Mutating a helical minibinder against a Pseudovibrio polyketide cyclase family protein

A binder for this site has to satisfy two kinds of chemistry at once. The target, a Pseudovibrio protein of the polyketide cyclase / dehydrase and lipid transport family, presents aliphatic and aromatic side chains among charged ones. Nonpolar surface rewards a close fit, whereas a charge removed from water generally needs a polar partner. The structures and outcomes described here all come from computation, and none has been checked by experiment.

Target sequence: MNPRKICNAFNFLVAGCLLSLGSPHVHPAQANNTVSESLLYQPHTLYSGWRKDIDTLTHFTGMFCPDYIGRLSRSAIVPDLKELGTGCVYETENGDIKVIFRRHKKDTSATLINNFKSGYTKSKFTLLKMDTPTNEVAFQTETISRVGRIESFSAYTAPAADYTVWTSISSALPMSELDTIRVLFKKLTVRIERQQSSR

Starting 89-residue minibinder: MSEERQEELREELEEAKERIREIAEEYGYNAEKVEGYYMRSLIQSLAFLLGQDPDLDLEEFLEDYFKALREMLGNKELREELKERFEED

Backbone model:
Amino acid sequence: MNPRKICNAFNFLVAGCLLSLGSPHVHPAQANNTVSESLLYQPHTLYSGWRKDIDTLTHFTGMFCPDYIGRLSRSAIVPDLKELGTGCVYETENGDIKVIFRRHKKDTSATLINNFKSGYTKSKFTLLKMDTPTNEVAFQTETISRVGRIESFSAYTAPAADYTVWTSISSALPMSELDTIRVLFKKLTVRIERQQSSR
Amino acid sequence: MSEERQEELREELEEAKERIREIAEEYGYNAEKVEGYYMRSLIQSLAFLLGQDPDLDLEEFLEDYFKALREMLGNKELREELKERFEED
């Protein structure tokens, strides 16, 4: 793996991502959750593999994404492409916090966090000090024509899978908001893993 | 990544934006809303995959992405939530 090639790709893609602000939010209406249990056992019949459940979307692999996590609402589903893993996007109403939460094959998160760290470091962004630097990294990005952002990447290993949490948060917000996001999504990984182990 | 590769990526992302909007319209959804929700996840997926394989076939990946998006937007289990989120105002 070549860190220089990874750096250039991440820097270009992250800049594009950071310019995507101001998406409108509509409070999700409560949906009827009547999916039969037989669909859980026949995943080849599911379009995309996701279905609506009580207060959540559930993937046939056991991944699930609650409608809300704290003051964040689910805004999109991330398809499982090239076995990278499926997941969900969460946002606050005004877009000052955006999160991509993804479930990966076991033993992949270390590579992903190293790639993230390497890309941001070579892009002249300021590295922020983290309490657990082996599985958490954050950078403050330069101000372009917008309020600056903190890009944070957290990785969690678990018995059945690895998880990543990519948070983009306005630098105008206190760092305690980032810590809150990490706790909320770490708790979610525990919930998902508990359902896997009850098989 | 070479300057040629970076330009190819930029061009493919602009084309992807238009394709996502077209796919949204195929299902009767607002193109700007669908684009706004899915472009970020597309960019993240590309960043991870290019980090693992800098020579990733962008056209093949994007076609797989568009197929997955159609499967998501056409998912009858999600119809009411998708309408609420993406329907024209």

Each round mutates the parent sequence, meaning the best design so far, and is judged against it. Round 1 makes L50A+G51M in binder helix 2, where Leu50 rests against target Ala9 and Gly51 grazes target Ile6 and Asn115. The pair is predicted to hurt binding. The variant has no reliable modelled placement, so its contacts are unknown. Lost leucine packing or crowding by methionine could each be responsible.

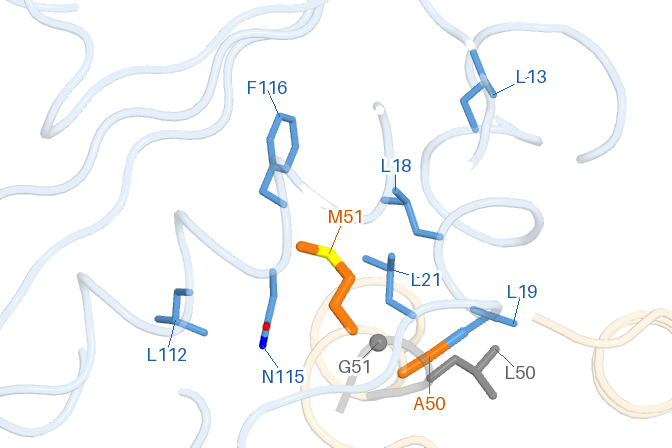
L50A+G51M near target Leu13, Asn115 and Phe116, with old side chains in gray, new ones in orange and target residues in blue. The close-ups each come from a single predicted structure, whose polar contacts are dashed; the description keeps to bonds found in a majority of the models.

Round 2 reverses a charge in helix 3 with E71K, at a glutamate that lightly touches target Tyr47 and Ser48. Assessed against the target, the variant shows a loss in predicted affinity. Its position is too uncertain to supply an explanation, although a positive charge may be unwelcome here.

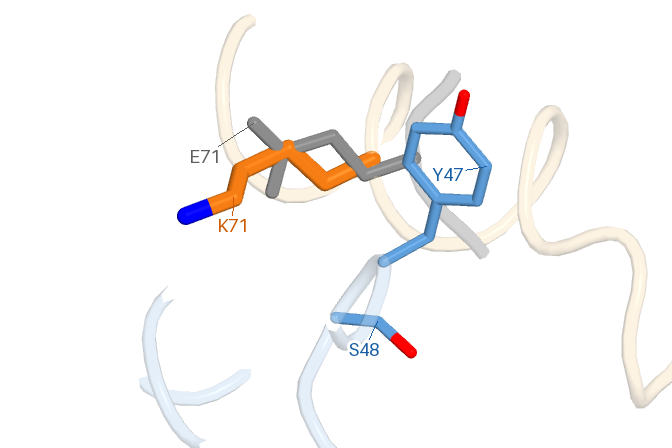
E71K beside target Tyr47 and Ser48.

Round 3 tries M72E+N75E. Binder Met72 lies against target Ser48, Trp50 and Ile77, while binder Asn75 hydrogen bonds to Ser48 and the backbone of Tyr47 and Trp50. Once both glutamates are introduced, the binder is expected to become weaker. No dependable arrangement emerges. Glutamate plausibly suits neither role, being costly to bury and unable to donate hydrogen bonds as an amide does.

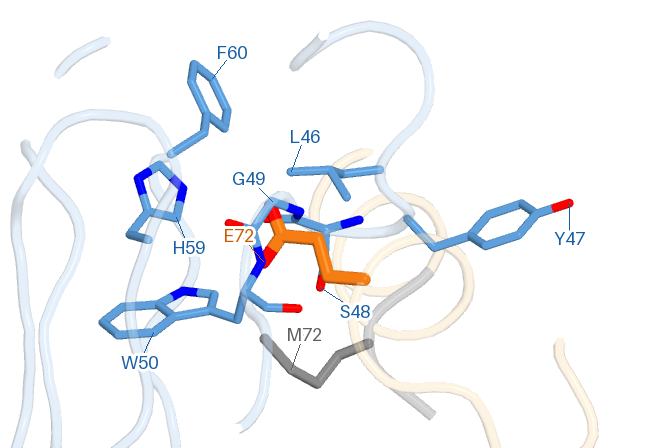
M72E laid onto the parent's pose, near target Tyr47, Ser48 and Trp50.

Round 4 combines Q44M+M72E. Binder Gln44, in helix 2, contacts target Ile100 and Trp166 and hydrogen bonds to Arg102, and Met72 sits as before. All told, the variant is computed to bind more weakly. Its contacts cannot be assigned. Methionine would be a poor partner for the arginine, but the accompanying glutamate could also account for the loss.

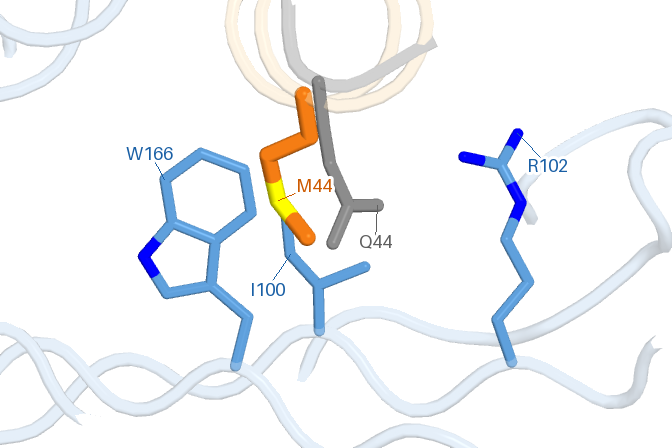
Q44M laid onto the parent's pose, with target Ile100, Arg102 and Trp166.

Round 5 introduces Q6F+Y38F. Gln6 in binder helix 1 brushes target Asn8 and Phe12, and Tyr38 in helix 2 leans on target Ala76. Of the two designs, the better predicted binder is the parent sequence. The variant cannot be placed with confidence, which leaves the cause unresolved.

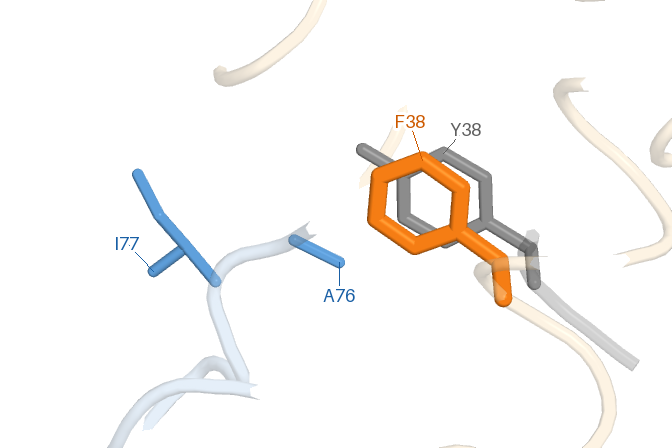
Y38F next to target Ala76 and Ile77.

Round 6 turns to G51Y alone, replacing the binder glycine that just reaches target Ile6 and Asn115. The mutation hurts modelled binding. There is again no trustworthy pose, but together with round 1 the result suggests little room for a large side chain here.

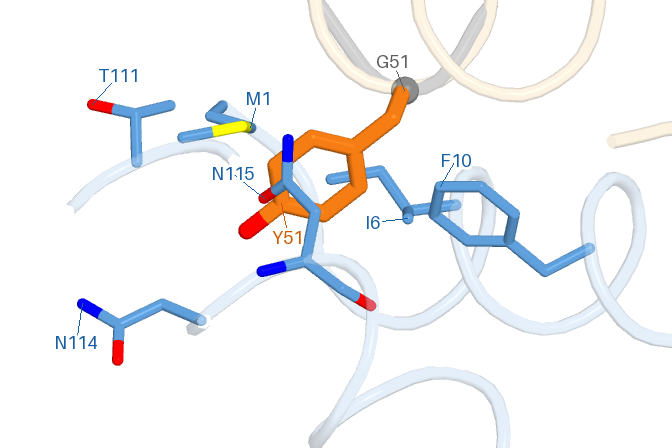
G51Y laid onto the parent's pose, near target Ile6, Asn114 and Asn115.

Round 7 makes F48L in helix 2, where the phenylalanine sits among target Leu84, Leu112 and Phe153. The variant shows a large gain in predicted affinity and becomes the parent sequence. Leu48 keeps those partners and adds target Phe116. The binder also shifts, bringing its Met1 against target Lys122, its Gln6 into a hydrogen bond with target Lys124, and its Gln44 onto target Phe153. A smaller, branched side chain probably lets the helix settle into this nonpolar patch better than a rigid ring does.

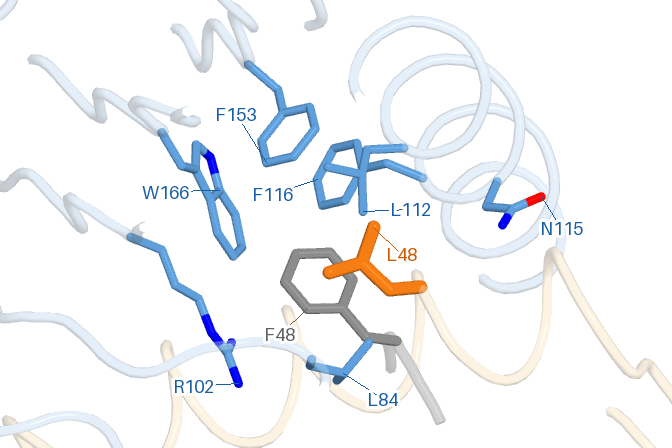
F48L among target Leu84, Leu112, Phe116 and Phe153.

Round 8 tests R10N+M72R. Binder Arg10 now has no steady partner, and Met72 touches target Tyr47 and Ile77. With these mutations in place, the design becomes a far weaker binder in the prediction, with no well-defined position on the target. As with glutamate earlier, a charge at position 72 may fit its largely nonpolar surroundings badly, though R10N could contribute.

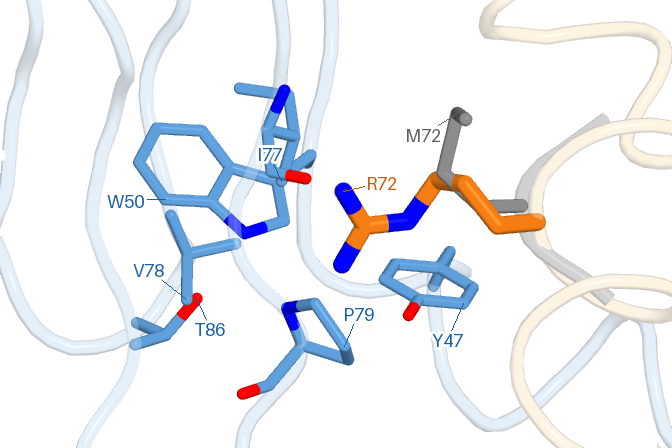
M72R laid onto the parent's pose, near target Tyr47, Trp50 and Ile77.

Round 9 applies A47V to a helix 2 alanine that meets target Phe116 and Tyr120. Overall, the variant is predicted to bind about as well as the parent sequence, which is retained. Valine contacts target Phe116 and Gly119 in a shifted pose, while binder Gln44 leaves target Phe153 and binder Ala68 leaves target Leu81. A little extra bulk seems tolerable but brings no evident benefit.

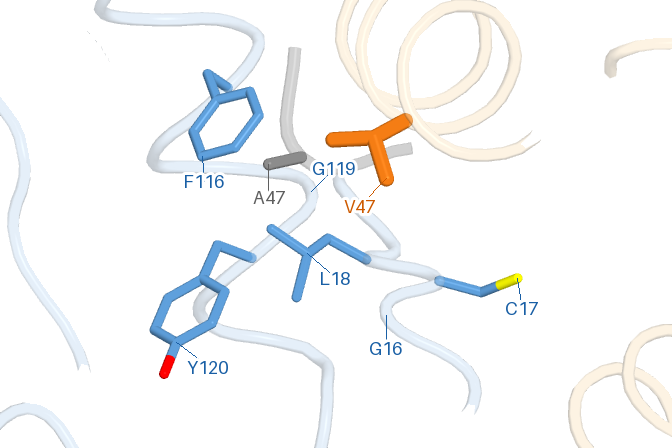
A47V with target Phe116, Gly119 and Tyr120.

Round 10 makes E71D+L82Y. Binder Glu71 rests on target Tyr47, whereas Leu82 in helix 4 has no lasting target contact. Between parent and variant, the better computed binder is the variant, and both mutations are carried forward. Asp71 only skims target Tyr47 and Ser48, and Tyr82 finds no steady partner. Elsewhere, binder Gln44 gains target Phe116 and binder Asp64 forms a salt bridge with target Lys82, although binder Ala68 loses target Leu81. The benefit may be indirect and cannot be assigned to either mutation.

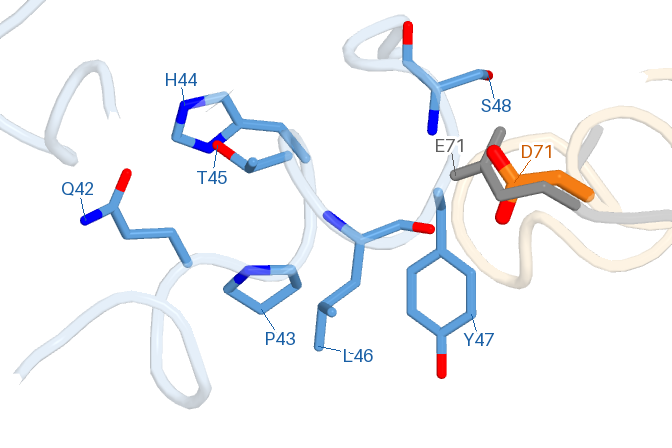
E71D beside target Leu46, Tyr47 and Ser48.

Round 11 concerns K67L, at a helix 3 lysine with no consistent target contact. The mutation leaves predicted binding essentially unchanged and is not kept. Leucine does not engage the target either. Added packing elsewhere, including binder Ala68 on target Leu81, may be offset by binder Asn75 losing its hold on target Tyr47.

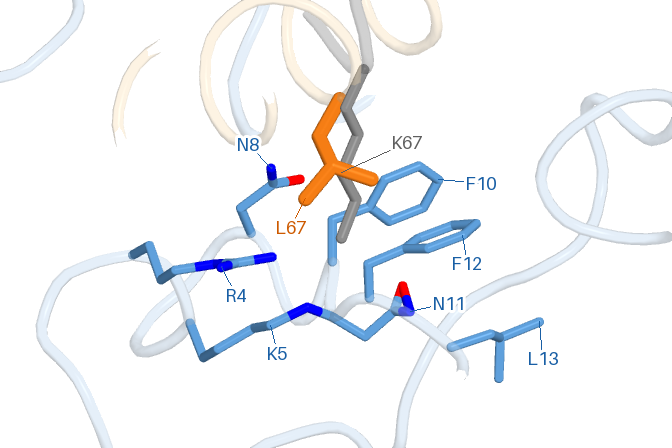
K67L with target Lys5, Asn8 and Phe12.

Round 12 introduces R40I+K67R. Arg40 in binder helix 2 forms a salt bridge with target Glu151 and lies against Trp166, while binder Lys67 lacks a steady partner. Set against the target, this variant shows a large loss in computed affinity. Ile40 contacts target Leu18, Val89 and Ile100, but helix 2 gives up contacts with target Phe116 and Tyr120 as the pose moves. Since Arg67 stays unengaged, the missing salt bridge is the likelier cause, though R40I is not tested alone.

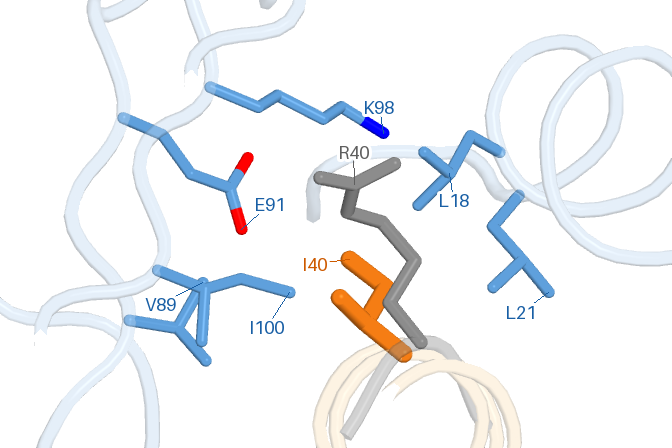
R40I near target Leu18, Val89 and Ile100, with the parent binder laid onto the new pose.

Round 13 tries I43Y, where the helix 2 isoleucine nestles against target Tyr120 and Trp166. Once tyrosine is introduced, the modelled binding becomes weaker. Tyr43 makes only glancing contact with Trp166, and the shifted binder loses the Gln44 contact with target Phe116 and the Asp64 salt bridge. The long ring apparently cannot reproduce the fit of a compact aliphatic group.

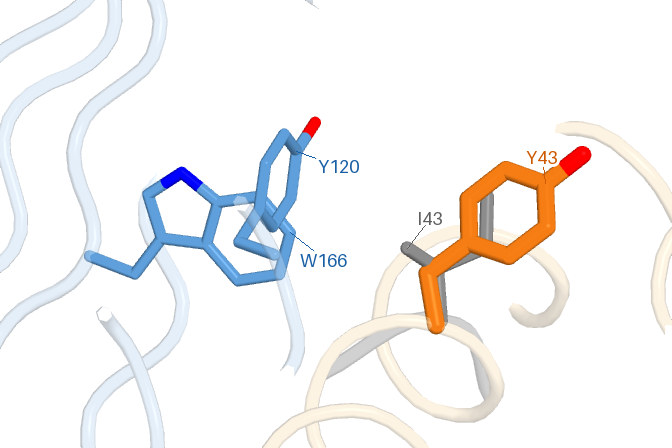
I43Y with target Tyr120 and Trp166.

Round 14 combines A47Q+D64L, replacing the binder alanine against target Phe116 and Tyr120 and the aspartate paired with target Lys82. All told, the variant is expected to bind far more weakly. Gln47 instead meets target Cys17 and Trp166, and Leu64 scarcely reaches target Leu81 and Lys82. In the altered pose, binder Ile43 leaves Tyr120, and binder Gln44 and Leu48 leave Phe116. Glutamine may be too long for a space that accepts valine, but the salt bridge disappears at the same time.

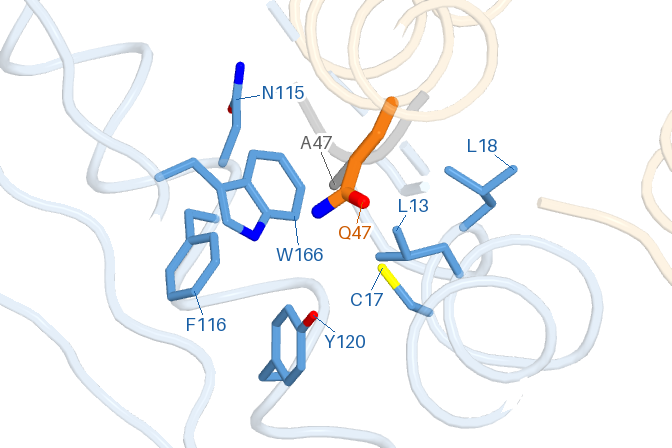
A47Q among target Cys17, Phe116, Tyr120 and Trp166.

Round 15 makes Y38F+A47S. Binder Tyr38 touches target Ala76 and hydrogen bonds to the backbone of Ile77, and binder Ala47 faces target Phe116 and Tyr120. Of the two designs, neither is the clearly better predicted binder, so the parent sequence stays. Both new residues keep the packing partners of the old. Binder Asn75 gains a hydrogen bond to target Ser48, while binder Gln44 loses Phe116. The tyrosine hydroxyl appears dispensable in this setting, and serine seems small enough to fit.

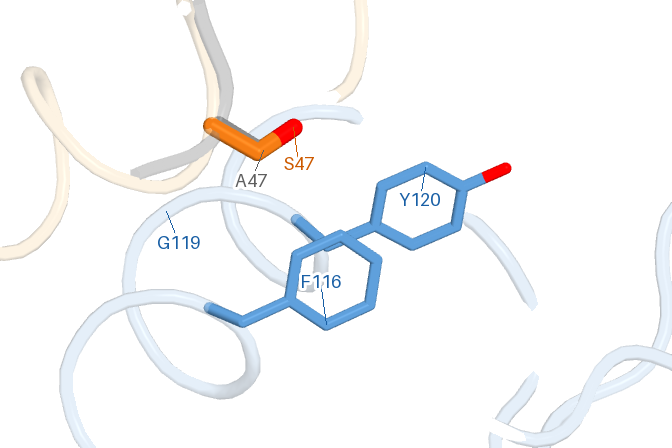
A47S beside target Phe116, Gly119 and Tyr120.

Round 16 takes up Y37N+M72T. Tyr37 in binder helix 2 contacts target Ser75 and hydrogen bonds to Glu91, and binder Met72 spans target Ser48, Trp50, Ile77 and Pro79. The pair helps predicted binding and is carried forward. Asn37 hydrogen bonds to Ser75 and lies against it and Ala76, while Thr72 keeps only Ile77. Binder Tyr38 takes over from Ala68 against target Pro79, and binder Asn75 gains a hydrogen bond to Ser48. Shorter side chains may seat the binder better along this target strand, though their separate effects are unknown.

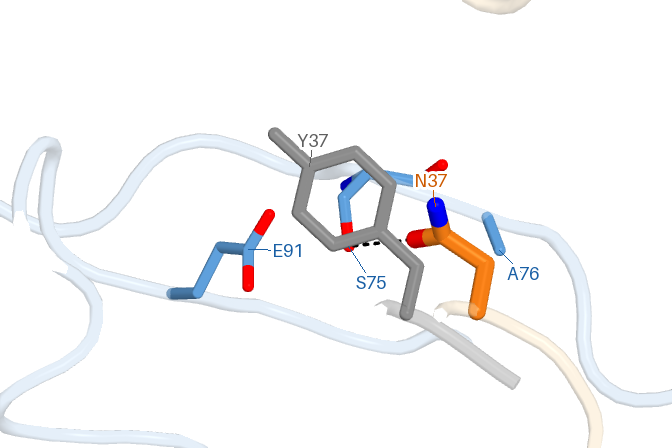
Y37N with target Ser75, Ala76 and Glu91.

Round 17 tests G51T+E77Q. Binder Gly51 lies just within reach of target Asn115, Ser118 and Gly119, and Glu77, in a binder loop, contacts target Arg51. The variant registers a loss in modelled affinity. Thr51 presses on Asn115 and Gln77 stays with Arg51, but the binder moves. Its N-terminal end gains contacts, while its Tyr38, Arg40 and Ser41 lose target Pro79, Trp166 and Val78, respectively. Crowding at position 51 would agree with earlier rounds, although the removed charge may also matter.

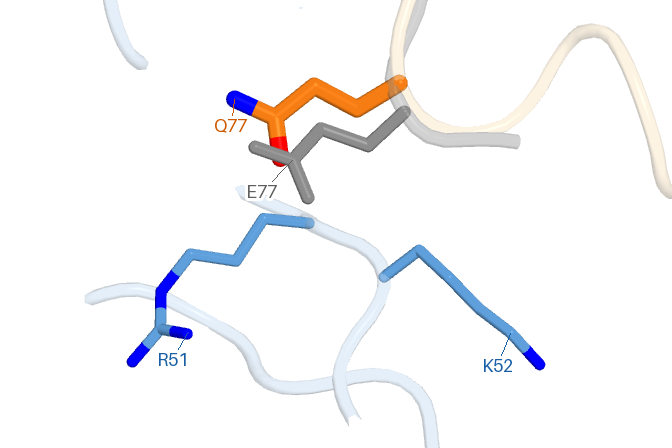
E77Q near target Arg51 and Lys52, with the parent binder laid onto the new pose.

Round 18 introduces L49P+F66L. Leu49 in binder helix 2 touches target Leu84, and Phe66 in helix 3 has no stable target contact. With both mutations made, the design is predicted to become a far weaker binder. Pro49 still meets Leu84, but the pose changes, and binder Ile43, Gln44 and Ala47 lose target Tyr120, Phe153 and Phe116, respectively. Proline lacks the backbone NH that a helix relies on and probably distorts helix 2, while F66L might disturb the binder's own packing.

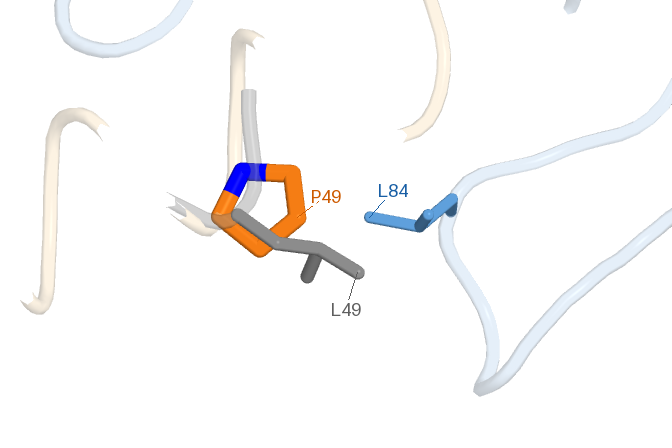
L49P beside target Leu84, with the parent binder laid onto the new pose.

The best design overall is that of round 16, which carries Y37N+F48L+E71D+M72T+L82Y. It is predicted to bind far better than the starting design, and its interface is modelled with confidence.

Final sequence: MSEERQEELREELEEAKERIREIAEEYGYNAEKVEGNYMRSLIQSLALLLGQDPDLDLEEFLEDYFKALRDTLGNKELREEYKERFEED

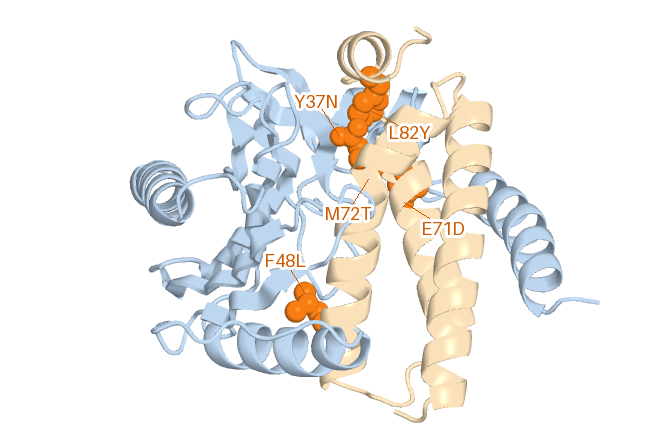
The final complex, with the target in pale blue, the binder in pale orange and the side chains that differ from the start as orange spheres.

Against this target, the predictions favor an intact helix 2 that offers compact side chains to the nonpolar patch. Leucine at binder position 48, against target Leu84, Leu112 and Phe116, is the only improvement traced to a single mutation. Position 43 does better with isoleucine than tyrosine, position 47 accepts alanine, serine or valine, and position 51 is best left as glycine. Alongside these, the favored design gives target charges polar partners, with binder Arg40 paired to Glu151 and binder Gln44 and Ser45 hydrogen bonded to Arg102.

Around that core, the predictions favor short polar residues at binder positions 37, 71 and 72, although each arrives with another mutation. Binder Asn75 hydrogen bonds to target Ser48 and the Trp50 backbone. Binder Phe61 and Tyr65 cover target Leu81, and binder Glu81 bridges target Lys52 and Arg74, but these positions are never varied. The clearest changes to avoid are an aromatic ring at position 43, 48 or 51 and lysine at 71. Paired mutations also argue, less directly, against a charge at 72, a long side chain at 47, removal of Arg40 and proline within helix 2.